Design review: a minibinder against a Sulfodiicoccus acidiphilus CRM domain-containing protein

The target was a CRM domain-containing protein from Sulfodiicoccus acidiphilus, possibly a single domain of it.

Target sequence: MSVGKRGLTEGSLNEISKRLKREGILKVRMRVAVEDRERFAVDASRRLGAKLLEVRGNTFIVVRDEASTGRGKGSS

The site covered strands and an adjoining helix, with hydrophobic side chains bordered by charged ones. The binder was an 85-residue miniprotein.

Starting binder sequence: SLTKYEVFRKVIRKAYRRYLANPGISDKEAVAISRKALAEVLAEEGIEDEDEGGASYPSLAEFFDDDFSKDSLLRYYNEMEALAA

The two are predicted to dock like this:
């Protein structure tokens, strides 16, 4: 999955979240326009309610965090 | 059937046990034992490692690319064990 300089839109977040829920782990590619890859990955992981395992080059790896799913979203 | 995460966790646990048996390995060796562990887990479970949704969602093999290191292996093991607790 690739995301660009506009960051994580609601549409992209929804797609990534659904895939992460199904598969449990994702490797996400950040486009070259992302200036602060670590900050972007940390922010993305928080917004997904996911555990950030590693930032490697222009990719980052997240794992579904069962403890935080549903709590951070405000949904029932 | 096993999720991608469950397969990945099995791989990391297998690779980590091999690391413990020989902790002096290099980063290149850490990649090699992890890729071997992946092949073994896929064979044991009868699972094909493919991209679902095309190139946007990389296979498990791509998690163990040339940037994967000993630090990656240790970090993944520790984080995944913490989540399981």
């Amino acid at each position: 999955m690739s995301v660009g300089k506009r960051g994580l839109t609601e549409g992209s977040l929804n797609e990534i979240s659904k895939r992460l829920k199904r598969e449990g782990i994702l490797k996400v590619r950040m486009r070259v326009a992302v200036e602060d890859r670590e900050r972007f990955a940390v922010d993305a992981s928080r917004r997904l309610g996911a555990k950030l395992l590693e930032v490697r080059g222009n990719t980052f790896i997240v794992v579904r965090d069962e403890a935080s799913t549903g709590r951070g979203k405000g949904s029932s | 059937s096993l999720t991608k995460y469950e397969v990945f966790r099995k791989v990391i646990r297998k690779a980590y046990r091999r690391y413990l048996a020989n902790p002096g390995i290099s980063d290149k060796e850490a990649v090699a034992i992890s890729r071997k562990a992946l092949a073994e887990v896929l064979a044991e479970e009868g699972i094909e490692d493919e991209d679902e949704g095309g190139a946007s969602y990389p296979s498990l093999a791509e998690f163990f690319d040339d940037d994967f290191s000993k630090d990656s292996l240790l970090r993944y093991y520790n984080e995944m064990e913490a989540l399981a607790a």

The binder initially met the site through helix 1, a long loop and helix 3. Every structure and effect reported here was computed by a predictive model, not measured. Each candidate was made from the baseline, the best design up to that point, and compared with it. Target residues are labelled as such, and all others belong to the binder.

1. The first candidate combined F63->D and L83->H. F63, in the loop, lay against target I25, L26, K27 and I61, while L83, in helix 3, touched target K51 and V63. Benchmarked against the baseline, the variant ranked far lower for predicted binding. The model could not place it reliably. A carboxylate on a largely hydrophobic patch was a plausible cause, though H83 may have contributed.

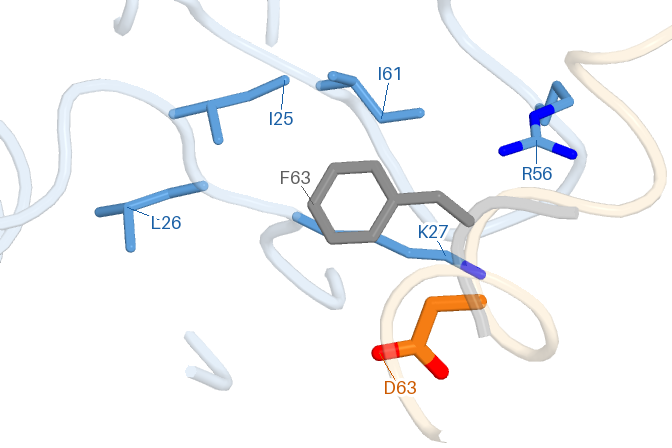
F63->D, overlaid on the baseline pose by target I25, L26, K27, R56 and I61, with the old side chain gray, the new one orange and target residues blue. In every panel, a dashed line is a polar contact in that particular model; some don't hold up in repeat predictions, and the text doesn't count them.

2. Y57->Q, D65->Q and Y76->M came together. Y57 had contacted target M1, E15 and R19, D65 formed salt bridges with target K27 and R56, and Y76 touched target L53 and hydrogen-bonded to target E54. Relative to the baseline, predicted binding deteriorated. Q57 made no lasting contact, Q65 only grazed its former partners, and M76 kept just target L53. New salt bridges from D66 apparently could not offset the loss of two rings and a charge.

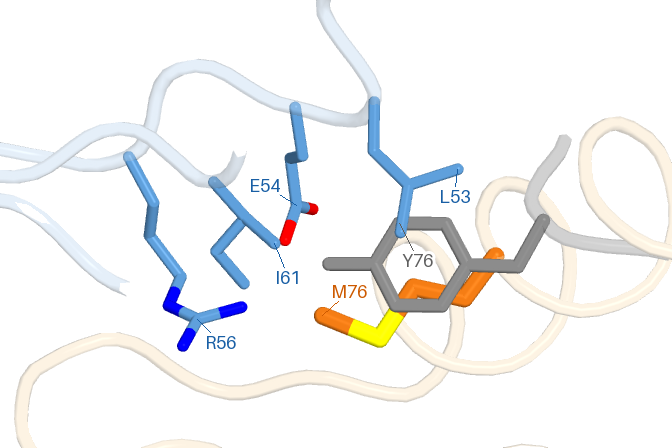
Y76->M beside target L53, E54, R56 and I61.

3. E52->Y, E62->D and D65->E altered the loop's acids. E52 had paired with target R22, E62 had a backbone hydrogen bond to target K27, and D65 bridged target K27 and R56. The variant showed a large loss in predicted affinity. The pose shifted and none of the new residues held a contact, suggesting that side-chain length might matter even where charge was conserved.

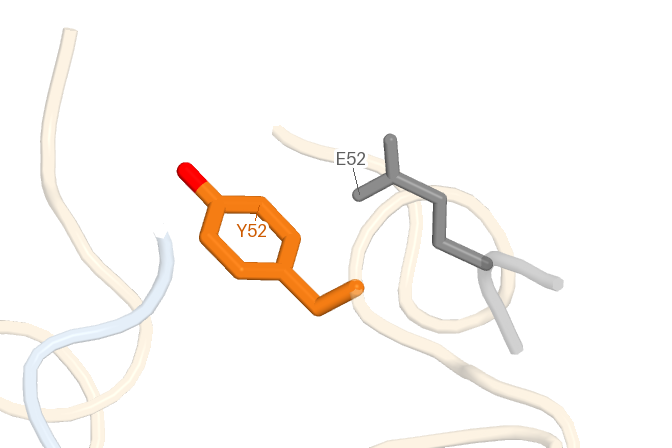
E52->Y, with the old binder overlaid on the new pose and no target residue near enough to draw.

4. This candidate carried Y5->L, F63->W and F68->Y. Y5, in helix 1, rested on target G24, I25 and V63, F63 covered the patch around target I25 and I61, and F68 grazed target R56. It ranked higher for predicted binding and became the baseline, carrying all three mutations forward. Each new residue kept its predecessor's partners, while S56 gained backbone pairing with target R29 and Y57 settled against target E15 and I16. The larger indole may have filled the patch better and reseated the loop, but no mutation was isolated.

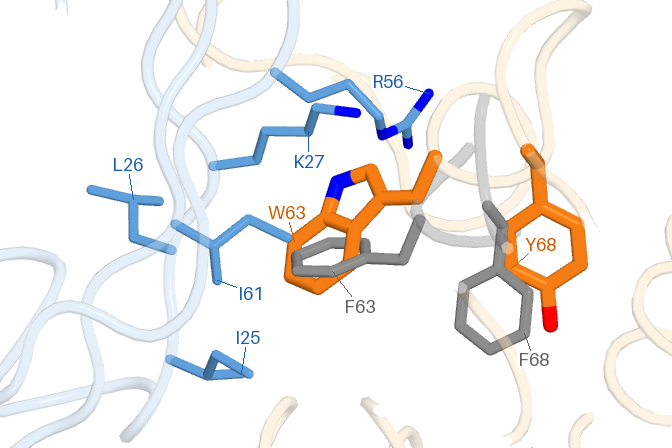
F63->W and F68->Y with target I25, L26, K27, R56 and I61.

5. Y68->F removed a hydroxyl from a residue that grazed target R56, and E79->V replaced a helix 3 acid lying against target L53. Computed binding deteriorated. Both contacts persisted, although Y57 lost touch with target E15. The contacts offered little explanation; valine's low helix propensity was one possibility.

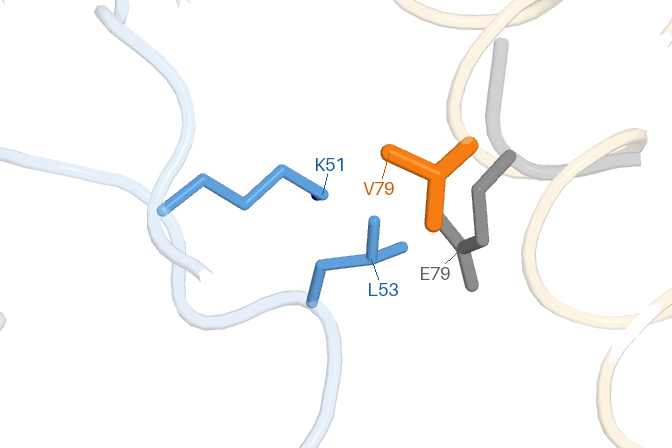
E79->V near target K51 and L53.

6. K4->E, L5->F and E52->Q were combined. K4 had formed a salt bridge with target E23, L5 lay on target G24, I25 and V63, and the backbone of E52 bonded to target R19. The model predicted a large loss in affinity and found no dependable binding mode. Placing an acid beside target E23 was the likeliest problem, especially as the starting design had accommodated a ring at position 5.

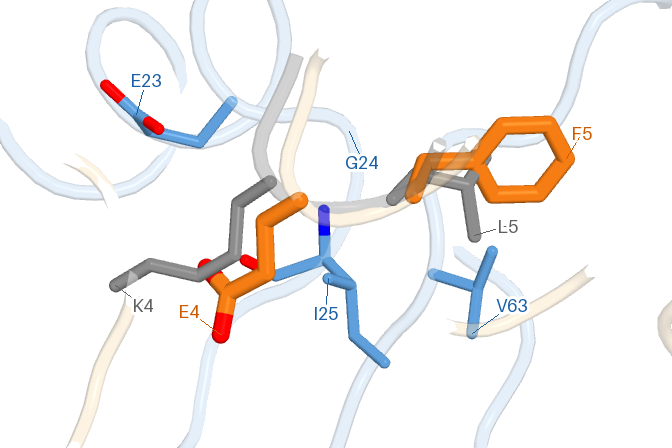
L5->F and K4->E with target E23, G24, I25 and V63.

7. K4->E was next paired with A55->T and M80->F. K4 had touched target E23 and I25, the backbone of A55 bonded to target R29, and M80 brushed target I25 and L53. Against the baseline, the variant ranked far lower for predicted binding. E4 sat close to the like charge of target E23, the pose moved, and S56 lost its pairing with target R29. This fitted charge repulsion, though branching at position 55 or bulk at 80 could also have interfered.

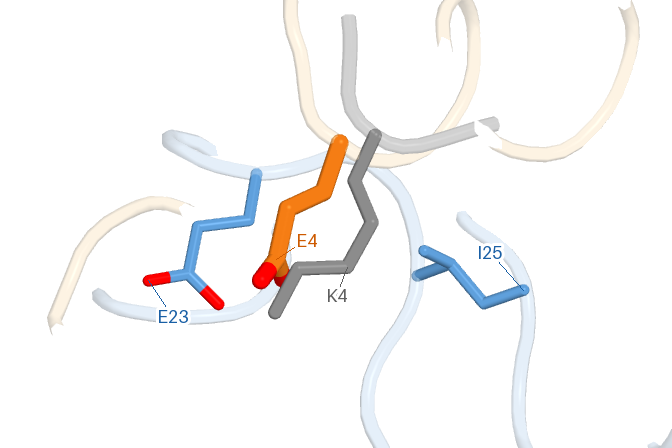
K4->E beside target E23 and I25.

8. K36->A changed a helix 2 residue with no sustained target contact, and Y76->T removed a ring that hydrogen-bonded to target E54 and R56. Predicted binding was essentially unchanged, and the baseline was retained. T76 only grazed target L53, but Y68 moved against target R56 and M80 against target L53. Neighbours seemed able to compensate for the tyrosine.

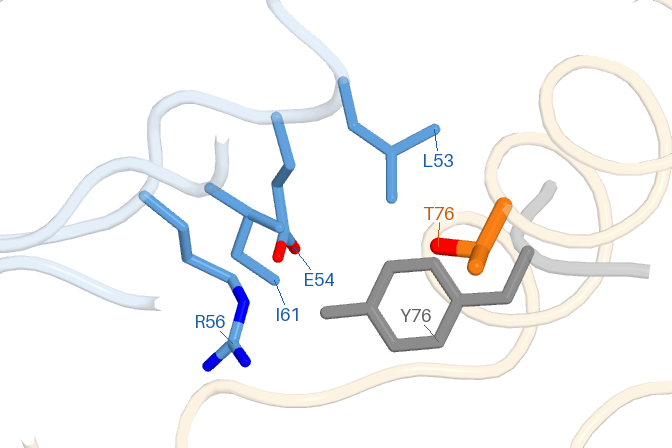
Y76->T with target L53, E54, R56 and I61.

9. The mutations were L5->V, R75->Y and E79->D. L5 had reached target G24, I25 and V63, R75 paired with target E54, and E79 touched target L53. The outcome was a large loss in modelled affinity, with no trustworthy placement of the binder. Shorter, less helix-friendly side chains and the removal of a salt bridge may have weakened both contacting helices at once.

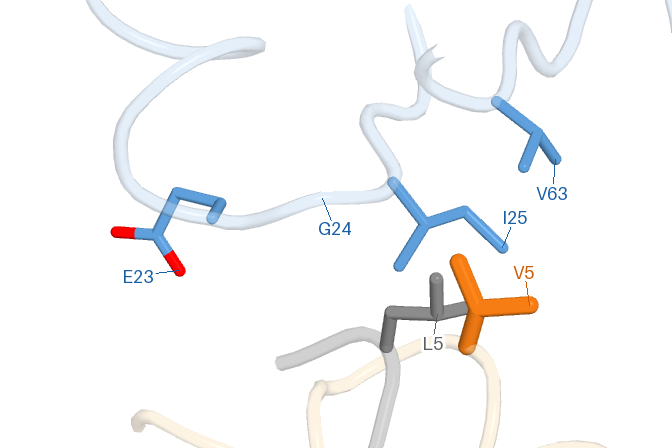
L5->V by target E23, G24, I25 and V63.

10. Here L5->V accompanied Y76->R and L83->K. L5 and L83 had both touched target V63, while Y76 bonded to target E54 and R56. The candidate ranked far below the baseline for predicted binding, and its position on the target was uncertain. The added positive charges would have lain near target K51 and R56, which suggested repulsion alongside poorer hydrophobic cover.

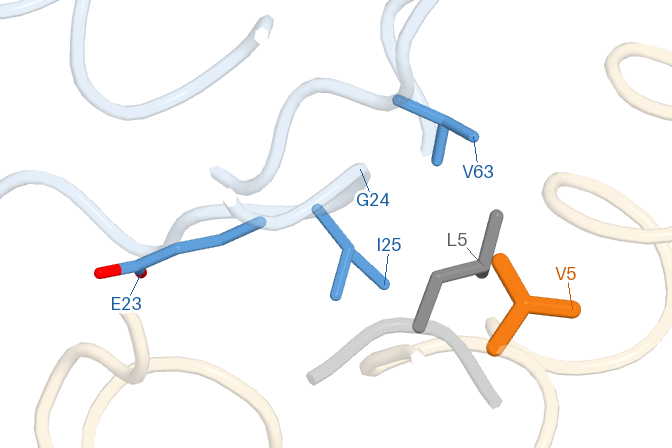
L5->V, overlaid on the baseline pose by target E23, G24, I25 and V63.

11. Y68->F was combined with L83->F and A84->L. Y68 had grazed target R56, L83 touched target V63, and A84 had no regular partner. Predicted binding deteriorated. F83 reached target K51, V63 and R64, and L84 met target V63, but R75 lost its salt bridge to target E54. The extra bulk may have displaced helix 3, although Y68->F, shared with candidate 5, was also a suspect.

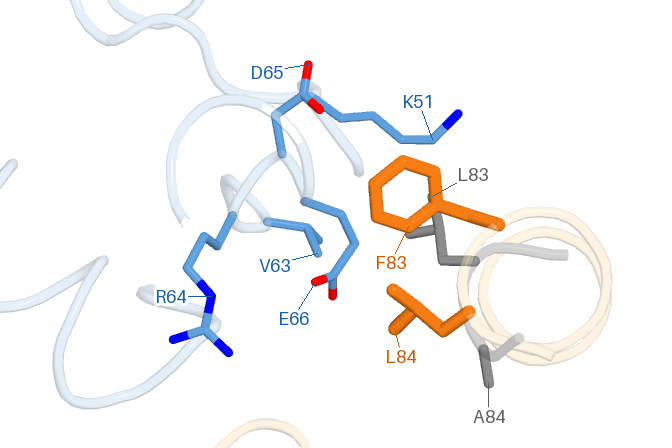
L83->F and A84->L with target K51, V63, R64, D65 and E66.

12. This candidate carried K4->N, L5->V and Y57->F. K4 had engaged target E23 and I25, L5 reached target G24, I25 and V63, and Y57 lay against target E15, I16, R19, L26 and V28. The model returned a loss in affinity. F57 kept all those partners, whereas N4 lost the salt bridge and target I25, and V5 fell short of target V63. The shortened helix 1 side chains were therefore the likelier cause.

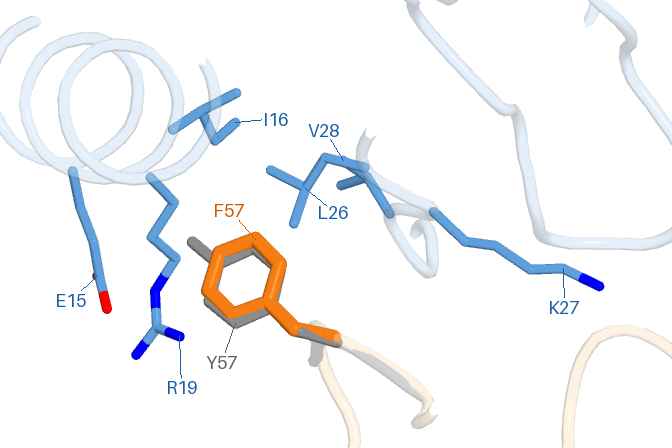
Y57->F among target E15, I16, R19, L26, K27 and V28.

13. K4->A removed the lysine that met target E23 and I25, and P58->Y replaced a loop proline resting on target K27. The variant ranked far lower for predicted binding. A4 retained contact only with target E23, Y58 scarcely reached target K27, and A55 and S56 lost their backbone bonds to target R29. Proline's rigidity had probably helped hold that stretch in place.

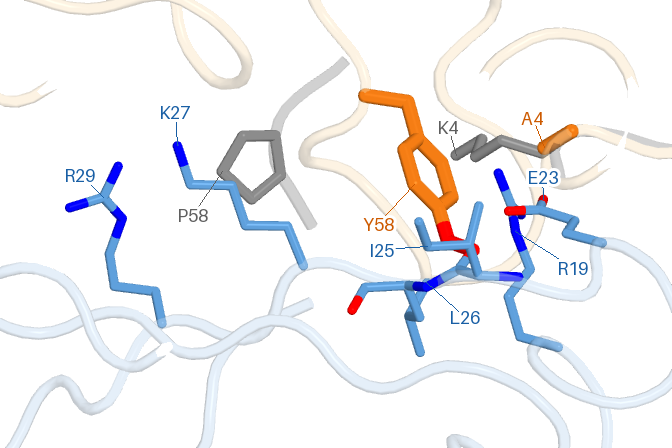
K4->A and P58->Y with target R19, E23, I25, L26, K27 and R29.

14. E52->M replaced a loop acid whose backbone bonded to target R19, and A85->R changed the terminal residue, which had no stable contact. Relative to the baseline, computed binding deteriorated. Neither new residue engaged the target, and both the K4 salt bridge and the backbone bonds to target R29 disappeared. An acid at position 52 may have helped orient the loop on this arginine-rich surface.

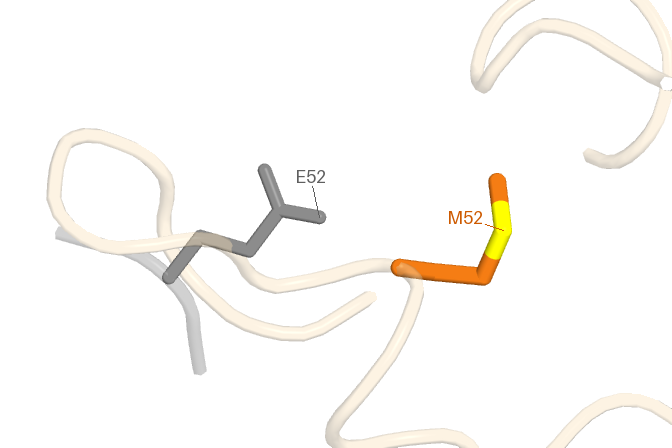
E52->M, with the old binder overlaid on the new pose and no target residue within drawing range.

15. S56->D, W63->L and L83->S came together. S56 had paired backbones with target R29, W63 covered target I25, L26, K27 and I61, and L83 touched target V63. Predicted affinity fell sharply. D56 paired with target M1 instead, L63 lost target L26, and S83 traded hydrophobic contact for a hydrogen bond to target K51. Y57 also left target I16 and V28, so reduced hydrophobic burial at several points was the likely cost.

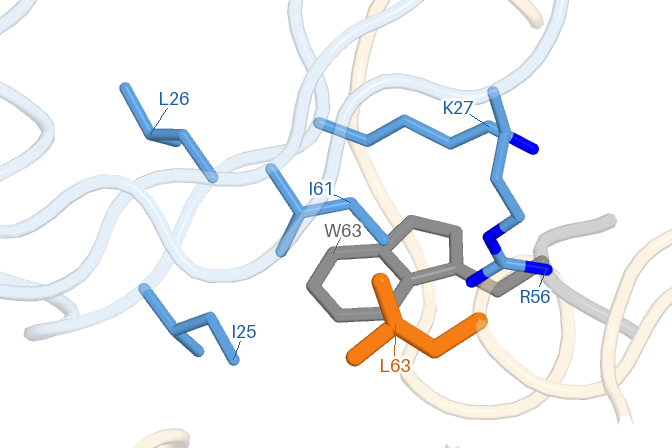
W63->L with target I25, L26, K27, R56 and I61.

16. The mutations were K4->A, Y57->V and L83->M. K4 had met target E23 and I25, Y57 lay between the target's helix and strand, and L83 touched target V63. Benchmarked against the baseline, the variant ranked lower for predicted binding. M83 kept its partner, but A4 lost the salt bridge, V57 made no persistent contact, and the backbone bonds to target R29 vanished. Valine appeared too short to anchor the loop as a ring had.

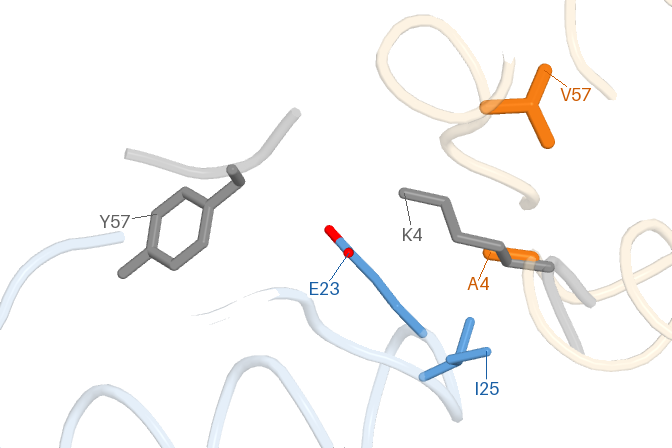
Y57->V and K4->A, with the old binder overlaid on the new pose near target E23 and I25.

17. T3->A, L5->Q and Y76->H were combined. T3 had touched target E23, L5 lay on target G24, I25 and V63, and Y76 bonded to target E54 and R56. Predicted binding deteriorated severely, and no convincing complex emerged. Since position 76 had tolerated threonine, a polar amide on the hydrophobic surface under position 5 was the more plausible cause.

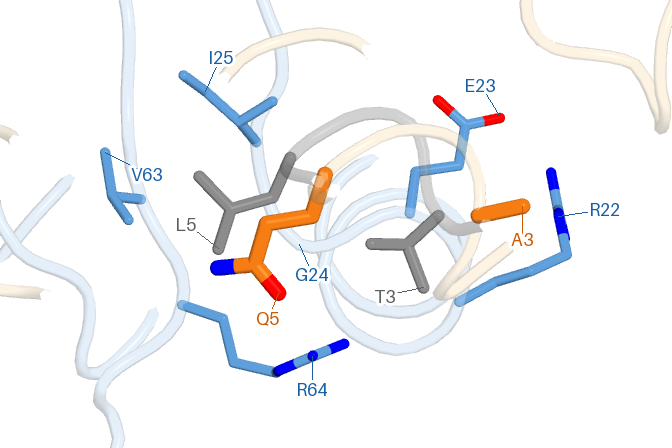
L5->Q and T3->A, overlaid on the baseline pose by target R22, E23, G24, I25, V63 and R64.

18. A30->V changed a helix 2 residue with no consistent target contact, and Y68->L replaced the ring that grazed target R56. The variant showed a gain in predicted affinity, and both mutations entered the baseline. V30 stayed clear of the target and L68 still only brushed target R56, but P58 gained contact with target R29 and E62 formed a salt bridge to it. Meanwhile K4 lost its salt bridge and L5 left target V63. The benefit was probably indirect, perhaps through internal packing that repositioned the loop.

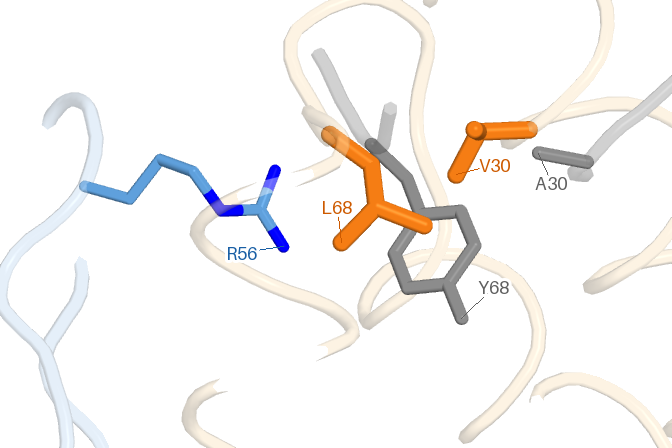
Y68->L and A30->V, shown with target R56.

19. This candidate carried E52->W, G53->Q and A82->E. E52 now formed a salt bridge with target R19, G53 paired backbones with target M1, and A82 had no fixed partner. Against the new baseline, it ranked far lower for predicted binding. None of the new residues held a contact, and T3 and K4 lost some of theirs. Removing the acid and the flexible glycine probably disrupted the loop's approach.

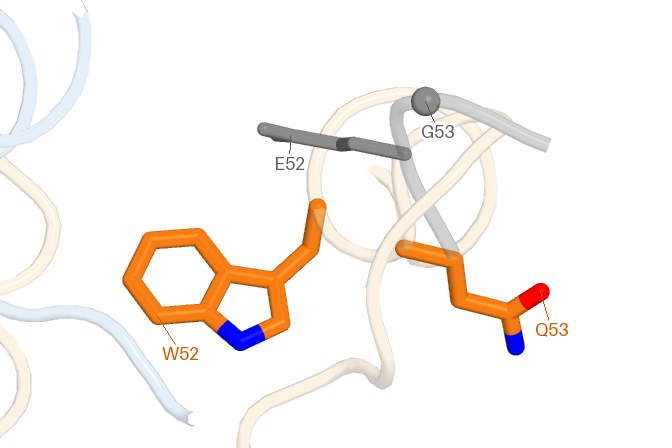
G53->Q and E52->W, with the old binder overlaid on the new pose and no target residue close enough to show.

The best design overall was candidate 18, which differed from the start by Y5->L, A30->V, F63->W and F68->L. It ranked far above the starting design for predicted binding, and its interface was modelled with confidence.

Final binder sequence: SLTKLEVFRKVIRKAYRRYLANPGISDKEVVAISRKALAEVLAEEGIEDEDEGGASYPSLAEWFDDDLSKDSLLRYYNEMEALAA

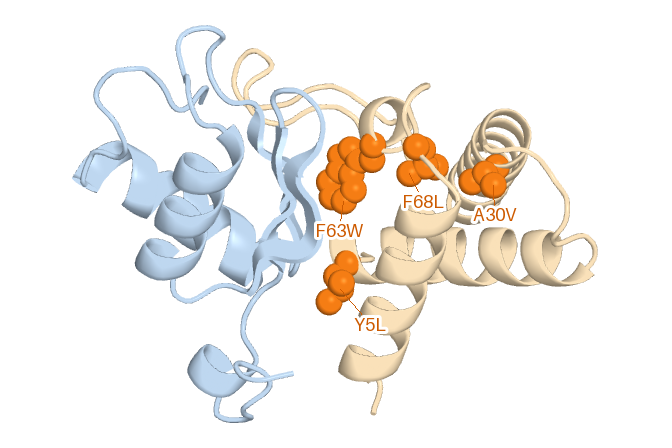
The whole final complex, with the target pale blue, the binder pale orange and the side chains that differ from the start as orange spheres.

Because mutations always came in groups, preferences at single positions remained inferences. The predictions favored two aromatic anchors in the loop: W63 over target I25, L26 and K27, and a ring at position 57 between target I16 and V28. Around them they favored G53, A55, S56 and P58, which presented the loop backbone to target M1 and R29. Acids suited the surrounding arginines, with E52 facing target R19, E62 facing target R29, and D65 and D67 facing target R56.

In helix 1, the predictions favored K4 beside target E23, even without a lasting salt bridge, and L5 and F8 on target I25. In helix 3, they favored R75 opposite target E54, E79 near target K51 and L53, and L83 on target V63. Position 76 tolerated threonine, and leucine at 68 did well alongside V30. The changes to avoid, on these predictions, were an acid at 4, valine or glutamine at 5, loss of the acid at 52, non-aromatic residues at 57 or 63, replacement of P58, and polar or bulkier residues at 83.